Client: What is the target?

Consultant: It is HypA, a hydrogenase maturation factor from Alphaproteobacteria.

Client: Which site does the binder cover? Here are the sequences.

Target: MHEITITCALMRVVNEEVLRRGGGKVSEITMTIGGLQGIEPRVLESSFNLLAEDTNMAGALLKINRRPVRVFCRDCEDERVADHRFRCGSCQGSDVSVLPSQGMTVDEIVVCA

Starting minibinder: MKEEKRDKGKERIKIRGLLEEELEKFDPYFEEFRFLDKLFEIYEELSKKGSDSEADAELARALREELRQEFKKFMNEFFKKEDEERKKKQ

Predicted starting complex, target first:
């Protein structure tokens, strides 16, 4: 469980961008987490809301997307998006190898002047 | 590359931020973050129990404030060290 750690990194990345632009209050943050990460979005939102109090991010909406899990499907002989049971999303076969996933990203923010 | 949309004083800003790069800066502080993440876990559990127990709700409120204070102290120290390291490289 690393919700505080992830929240800290998130807030630093966002704050650096806000400072580069001369300051401002953040009203929205959009991020993407890995498809296989054992991070519950609701818990991460709780961590953010708690730590963002009394900052320029207080009350900001945290939108969390989960990155699709990509696999190499041996039956399709191609890359596919896996379904929620980690089967090929095209043929529902289980003969798949999980491909390396991209990490967590901060995608965009909305800043009020 | 940045894209901005203006809507009565609001700006939508695209960021190309990989959180793993920022998280790597925390590696020297693994024990501090482990402690904070543990406190948060306890807080979340007490908050669930607090709907059925005022004693647990009171503990959750106290732990919430302790967690916030410990986090603020750590972040102030971390930012201070980061500034000093940047100055040494310049």
């Amino acid at each position: 469980m690393h919700e505080i750690t992830i929240t800290c990194a998130l807030m630093r990345v966002v704050n650096e961008e806000v400072l580069r632009r001369g300051g401002g209050k953040v009203s929205e943050i959009t991020m993407t987490i890995g498809g296989l990460q054992g991070i519950e979005p609701r818990v991460l939102e709780s961590s953010f809301n708690l730590l963002a109090e009394d900052t320029n991010m207080a009350g900001a909406l945290l939108k969390i997307n989960r990155r699709p899990v990509r696999v190499f499907c041996r039956d399709c002989e191609d890359e596919r998006v896996a379904d929620h049971r980690f089967r090929c999303g095209s043929c529902q076969g289980s003969d798949v190898s999980v491909l390396p996933s991209q990490g967590m990203t901060v995608d965009e923010i909305v800043v009020c002047a | 590359m940045k894209e901005e949309k203006r809507d009565k004083g609001k700006e939508r800003i695209k960021i190309r931020g990989l959180l793993e790069e920022e998280l790597e800066k925390f590696d020297p502080y693994f024990e501090e973050f482990r402690f904070l993440d543990k406190l948060f876990e306890i807080y979340e559990e007490l908050s669930k129990k607090g709907s059925d127990s005022e004693a647990d709700a009171e503990l959750a409120r106290a732990l919430r404030e302790e967690l916030r204070q410990e986090f603020k102290k750590f972040m102030n120290e971390f930012f201070k060290k980061e500034d000093e390291e940047r100055k040494k490289k310049q």

Consultant: It covers the target's first helix, a second helix around Leu50, and a strand running from Thr105 to Cys112. All structures and binding effects here come from prediction, not from laboratory measurement. Each trial is compared with the parent, the best design so far, and only improvements are carried forward.

Client: The first trial changes the binder by Glu20Trp/Asp37Tyr. Glu20 hydrogen-bonds to the target's Met104 backbone, and Asp37 to Thr5 and the backbone of Glu3 and Ile4. What happens?

Consultant: Predicted binding is reduced. Trp20 only rests against target Gly103, and Tyr37 against His2. Exposed backbone NH groups at the start of a helix favor a compact hydrogen-bond acceptor, so losing Asp37 may be the cost, though either change could contribute.

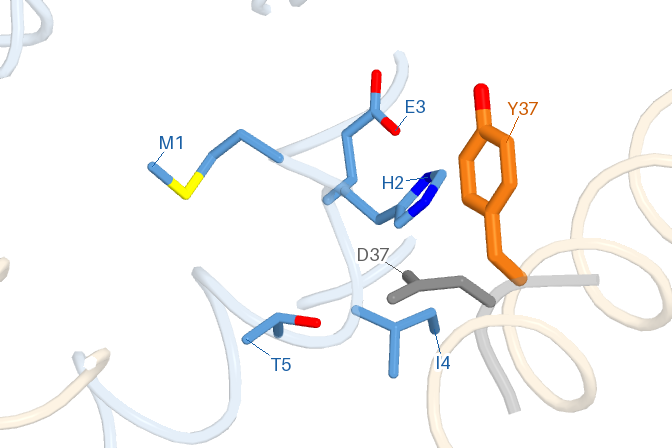
Asp37Tyr beside target Met1 to Thr5, with the old side chain gray, the new one orange and target residues blue. These views use one predicted model apiece and draw its polar contacts as dashes; the discussion ignores those that don't recur across predictions.

Client: What about Glu22Lys/Phe33Tyr/Phe40Pro? Glu22 pairs with target Arg12, Phe33 touches Thr5 and Cys8, and Phe40 lies across Ile4, Val43, Ser46 and Ser47.

Consultant: This is predicted to be harmful. Lys22 loses the salt bridge, Tyr33 has no stable contact, and Pro40 reaches only target Ser47. Proline also disrupts helices, so there are several plausible causes.

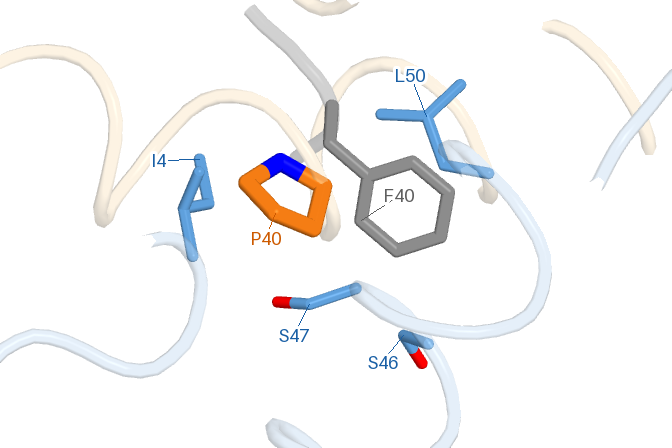
Phe40Pro near target Ile4, Ser46, Ser47 and Leu50, with the old binder overlaid on the new pose.

Client: And Glu11Leu/Met75Phe? Glu11 pairs its backbone with target Val111, while Met75 sits against Cys8 and Arg12.

Consultant: Predicted binding is unchanged. Both replacements keep those contacts, probably because leucine offers the same backbone and phenylalanine a similarly nonpolar surface.

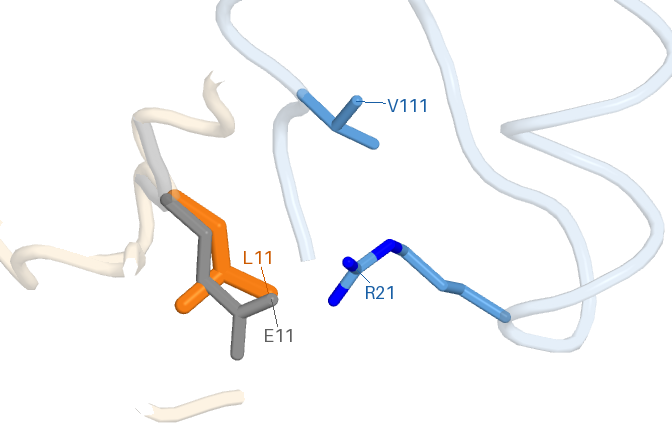
Glu11Leu with target Arg21 and Val111.

Client: Next is Glu4Asp/Glu20Ile. Binder Glu4 has no steady partner, and Glu20 touches target Gly103 and bonds to Met104.

Consultant: The pair is predicted to be harmless. Asp4 stays off the target, and Ile20 merely grazes Met104. That hydrogen bond seems dispensable, which points toward Tyr37 as the first trial's problem.

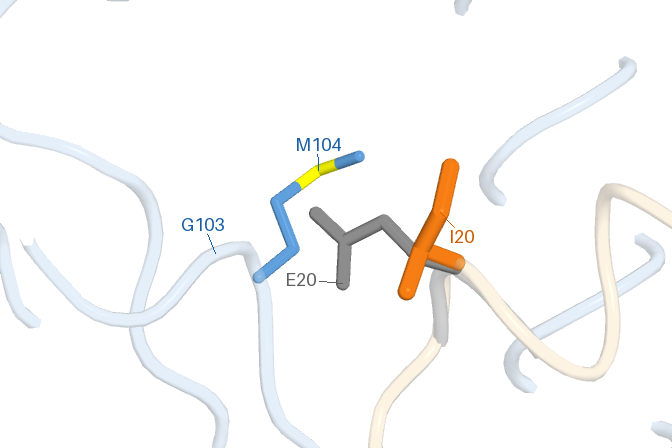
Glu20Ile with target Gly103 and Met104.

Client: How does Asp37Glu/Phe79Asp fare? Asp37 caps the start of the target's first helix, and Phe79 leans on target Arg12.

Consultant: It gives a predicted gain and becomes the parent. The longer Glu37 keeps the cap and also reaches the backbone of target Thr5, while Asp79 forms a salt bridge with Arg12. Both suit their surroundings chemically, but their contributions cannot be separated.

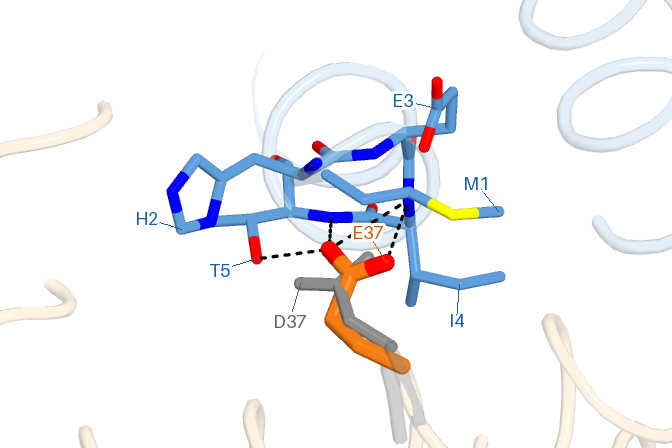
Asp37Glu beside target Met1 to Thr5.

Client: Now Ile13Asn/Glu20Lys. Ile13, in the binder's first strand, touches target Glu17, Arg21, Ile109 and Val111. Glu20 still bonds to Met104.

Consultant: There is no clear predicted difference. Asn13 gives up most of the packing but hydrogen-bonds to target Arg21 and keeps its backbone bond to Ile109, which may compensate. Lys20 finds no lasting partner.

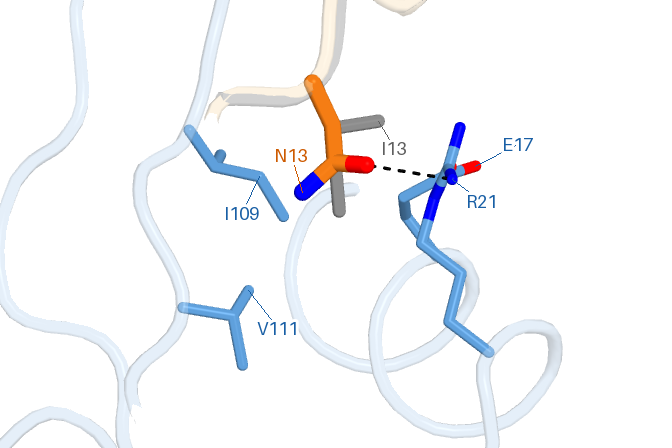
Ile13Asn with target Glu17, Arg21, Ile109 and Val111.

Client: What of Glu22Asn/Glu41Asp/Arg64Met? Glu22 pairs with target Arg12, Glu41 has no stable contact, and Arg64 lies on Leu50 and pairs with Glu53.

Consultant: Predicted binding stays about level. Asn22 hydrogen-bonds to target Arg12, Met64 still covers Leu50, and Asp41 sits near the like-charged Glu3. Neither lost salt bridge appears essential.

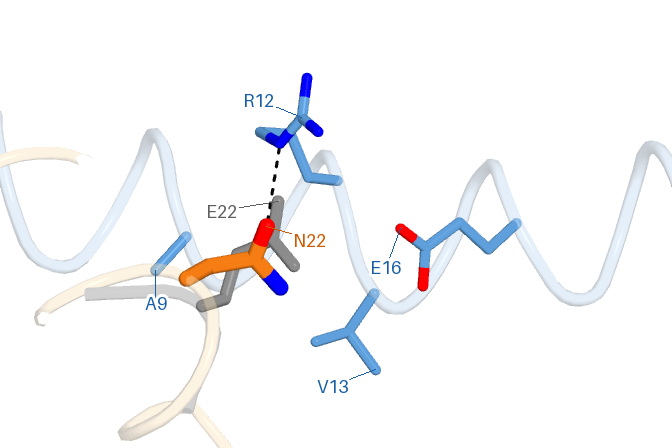
Glu22Asn with target Ala9, Arg12, Val13 and Glu16.

Client: And Ile15Tyr/Glu20Met? Ile15 touches target Glu17 and Ile109 and pairs its backbone with Asp107, while Glu20 meets Gly103 and Met104.

Consultant: These are expected neither to help nor to hurt. Tyr15 keeps the backbone bond and lies against target Val13, Glu17 and Val106, while Met20 loses contact. Position 15 apparently has room for a ring.

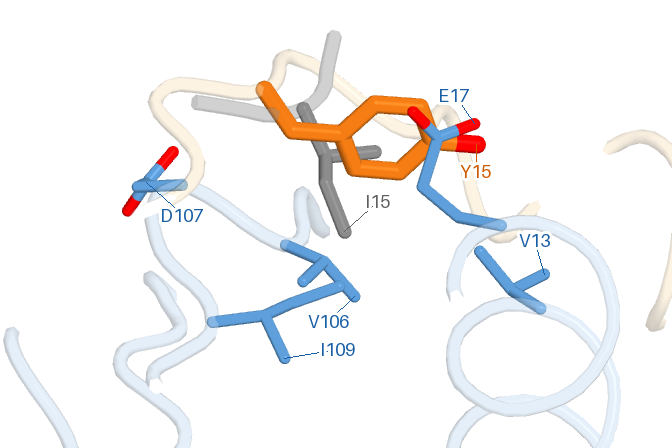
Ile15Tyr with target Val13, Glu17, Val106, Asp107 and Ile109.

Client: Then comes Glu22Ile/Lys72Tyr. The old residues form salt bridges with target Arg12 and Asp54, respectively.

Consultant: By the score, it ties with the parent. Ile22 rests on target Ala9 and Arg12, and Tyr72 bonds to the Leu51 backbone and touches Thr55. These contacts may offset the lost charge pairs, or those pairs may be worth little.

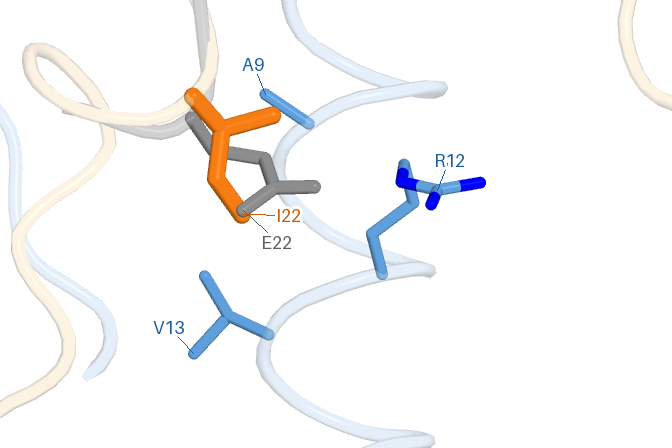
Glu22Ile with target Ala9, Arg12 and Val13.

Client: What does Tyr43Ala/Glu44Gln do? Tyr43 touches target Leu50, and in this parent Glu44 pairs with Arg42 and hydrogen-bonds to Ser46.

Consultant: Predicted binding is essentially unchanged. Ala43 no longer reaches the target, and Gln44 keeps only the Ser46 bond. The binder's third helix also covers Leu50, perhaps making the tyrosine redundant.

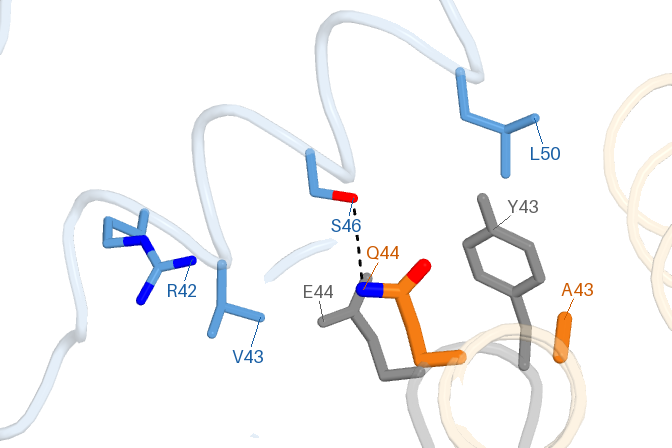
Tyr43Ala/Glu44Gln with target Arg42, Val43, Ser46 and Leu50.

Client: How about Phe26Met/Arg64Leu? Phe26 lies on target Cys8, Ala9 and Arg12, and Arg64 meets Leu50 and Glu53.

Consultant: The combination is predicted to be harmless. Met26 trades target Arg12 for Thr5, and Leu64 keeps Leu50 without the salt bridge. Nonpolar coverage survives at both places, which probably suffices.

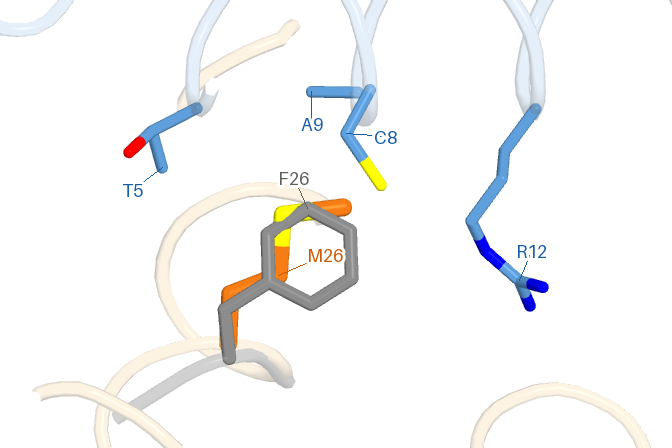
Phe26Met with target Thr5, Cys8, Ala9 and Arg12.

Client: Next, Glu20Asp/Arg64Lys/Glu82Asp. Glu20 bonds to target Met104, Arg64 pairs with Glu53, and Glu82 now pairs with Arg12.

Consultant: No predicted gain or loss emerges. Lys64 and Asp82 keep their salt bridges, as retained charges often allow. The shorter Asp20 touches only target Gly103.

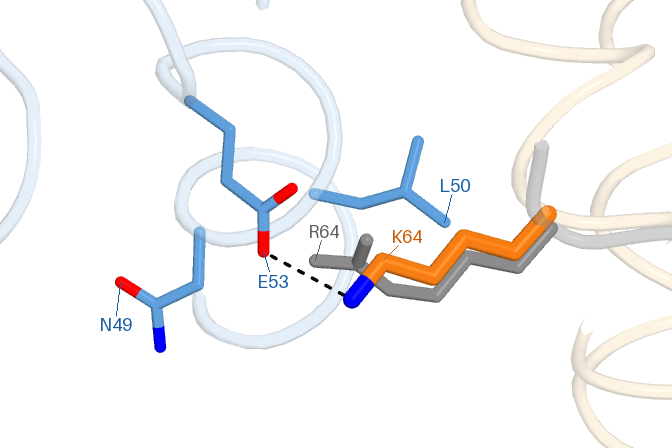
Arg64Lys with target Asn49, Leu50 and Glu53.

Client: And Glu11Gln/Glu37Gln? In this parent Glu11 pairs with target Arg21, and Glu37 caps the first helix.

Consultant: Predicted binding holds steady. Gln11 loses the salt bridge but keeps its backbone pairing. Gln37 loses its bonds to target Thr5, yet still bonds to the backbone of Glu3 and Ile4 and no longer repels Glu3. The cap seems to need an acceptor more than a charge.

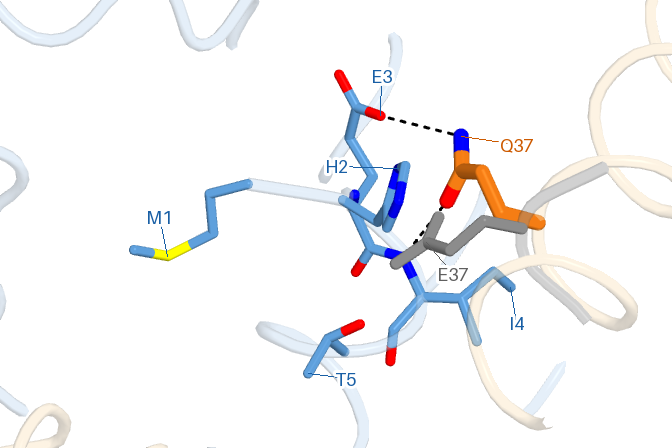
Glu37Gln beside target Met1 to Thr5.

Client: What happens with Phe33Ser/Arg64Gln/Leu67Phe? Phe33 covers target Thr5 and Cys8. Arg64 and Leu67 both touch Leu50, and Arg64 pairs with Glu53.

Consultant: There is a large predicted loss. Ser33 hardly reaches target Thr5, Gln64 keeps only Leu50, and Phe67 spreads onto Ile4 and Leu51. Binder Glu37 also loses a bond to Thr5. Since position 64 tolerates other replacements, a cavity at 33 or crowding at 67 is the likelier cause.

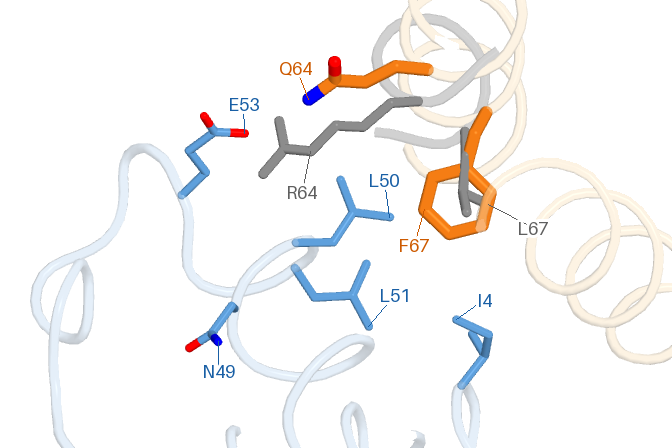
Arg64Gln/Leu67Phe with target Ile4, Asn49, Leu50, Leu51 and Glu53.

Client: Now Arg16Gly/Gly17Ala/Phe26Met. Arg16 just brushes target Val106, Gly17 pairs its backbone with Val106, and Phe26 lies on Cys8, Ala9 and Arg12.

Consultant: Predicted binding is improved, making this the parent. Gly16 forms backbone bonds with target Val106 and Asp107, Ala17 keeps the Val106 bond, and Met26 again shifts toward Thr5. Glycine's flexibility may let the strands pair more closely. Met26 brought no gain alongside Leu64, which suggests the strand changes matter, without isolating them.

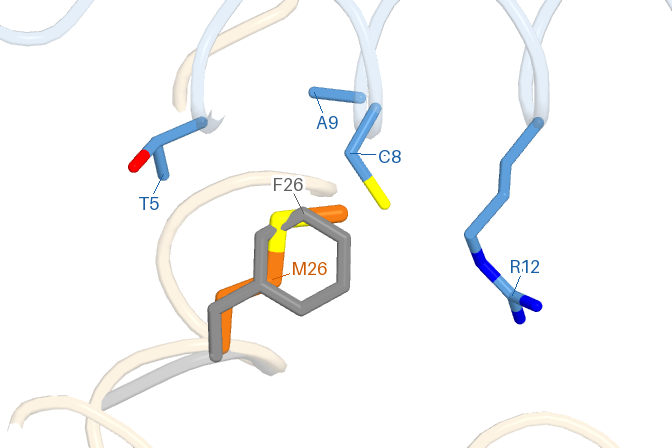
Phe26Met with target Thr5, Cys8, Ala9 and Arg12.

Client: What about Glu3Val/Glu11Ser/Ile13Val? Binder Glu3 has no steady contact, Glu11 pairs with target Arg21, and Ile13 touches Glu17, Arg21, Ile109 and Val111.

Consultant: These are predicted to be harmless. Val3 stays off the target, Ser11 hydrogen-bonds to Arg21, and Val13 retains packing only with Glu17 and Arg21. The backbone pairing persists and probably matters more than these side chains.

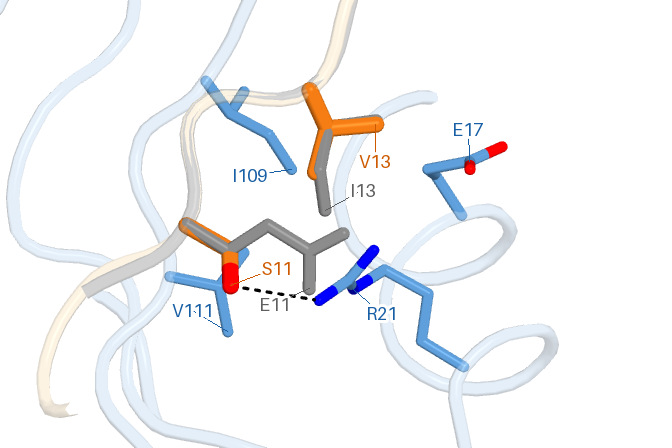
Glu11Ser/Ile13Val with target Glu17, Arg21, Ile109 and Val111.

Client: And Leu19Met/Glu22Lys/Glu44Ser? Leu19 nestles among target Ala9, Leu10, Val13, Met104 and Val106. Glu22 pairs with Arg12, and Glu44 meets Arg42 and Ser46.

Consultant: The result is inferior by the score. Met19 extends to target Ile6 and Met31 but leaves Val13, Lys22 pairs with Glu16 instead of Arg12, and Ser44 loses contact. Lys22 also appears in an earlier predicted loss, so a positive charge near target Arg12 may hurt, though it never comes alone.

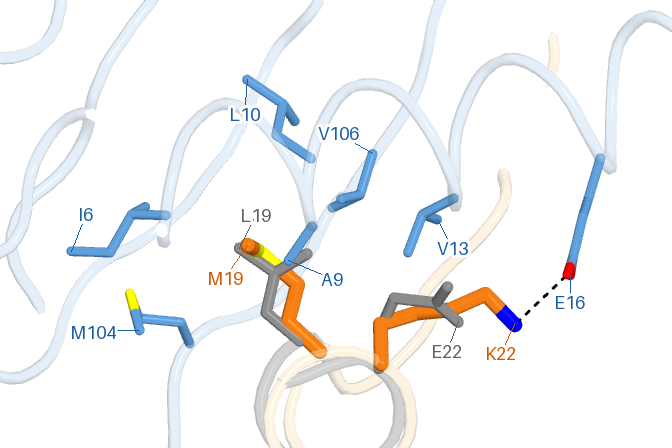
Leu19Met/Glu22Lys with target Ile6, Ala9, Leu10, Val13, Glu16, Met104 and Val106.

Client: How does Ile13Val/Glu44Leu/Arg68Lys do? Ile13 reaches target Ile109 and Val111, Glu44 meets Arg42 and Ser46, and Arg68 touches Leu50 and pairs with Glu53 and Asp54.

Consultant: Predicted binding is about the same. Val13 again packs less, Leu44 only skims target Val43 and Ser46, and Lys68 keeps the arginine's contacts. The polar bonds of Glu44 seem expendable, which shifts suspicion in the previous trial toward Met19 or Lys22.

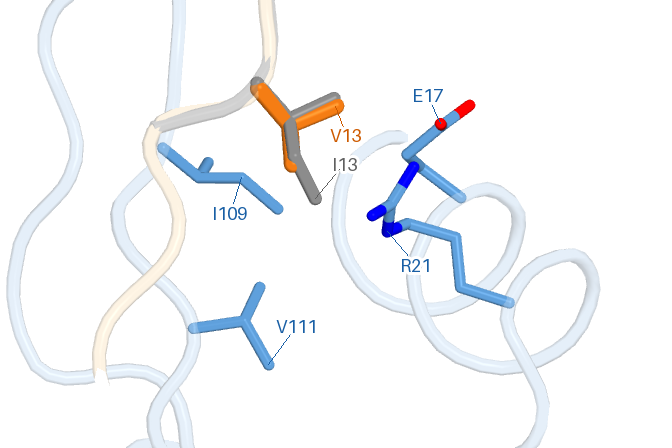
Ile13Val with target Glu17, Arg21, Ile109 and Val111.

Client: Which design is best overall?

Consultant: The one carrying Arg16Gly/Gly17Ala/Phe26Met/Asp37Glu/Phe79Asp. Its predicted binding is far better than that of the starting design, and its modelled interface is confident.

Final minibinder: MKEEKRDKGKERIKIGALLEEELEKMDPYFEEFRFLEKLFEIYEELSKKGSDSEADAELARALREELRQEFKKFMNEFDKKEDEERKKKQ

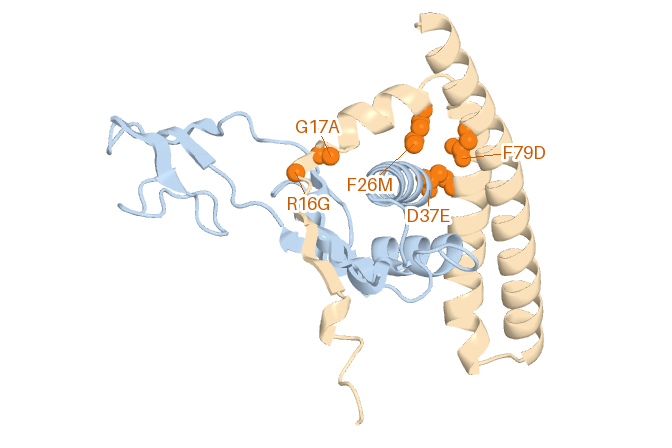
The final complex, with the target pale blue, the binder pale orange and side chains that differ from the start as orange spheres.

Client: So what does this target want from a binder?

Consultant: The predictions favor backbone pairing along target Met104 to Val111, supplied by binder positions 11 to 19, with glycine and alanine at 16 and 17. Side chains at 11, 13 and 15 can vary.

They favor nonpolar coverage of the target's helices, from binder Leu19, Leu23, Met26 or Phe26, Phe33, Phe40, Leu67 and Phe71, although Leu23 and Phe71 are never varied. Position 37 suits an acceptor such as glutamate or glutamine to cap the target's first helix, and aspartate at 79 complements target Arg12. Binder positions 20, 43, 44 and 64 look tolerant, and several salt bridges can go without a predicted cost.

The changes to avoid are Tyr37, Lys22, Pro40, serine or tyrosine at 33, Phe67 and Met19. Each accompanies a predicted loss, but always with other changes, so none is individually shown to be responsible.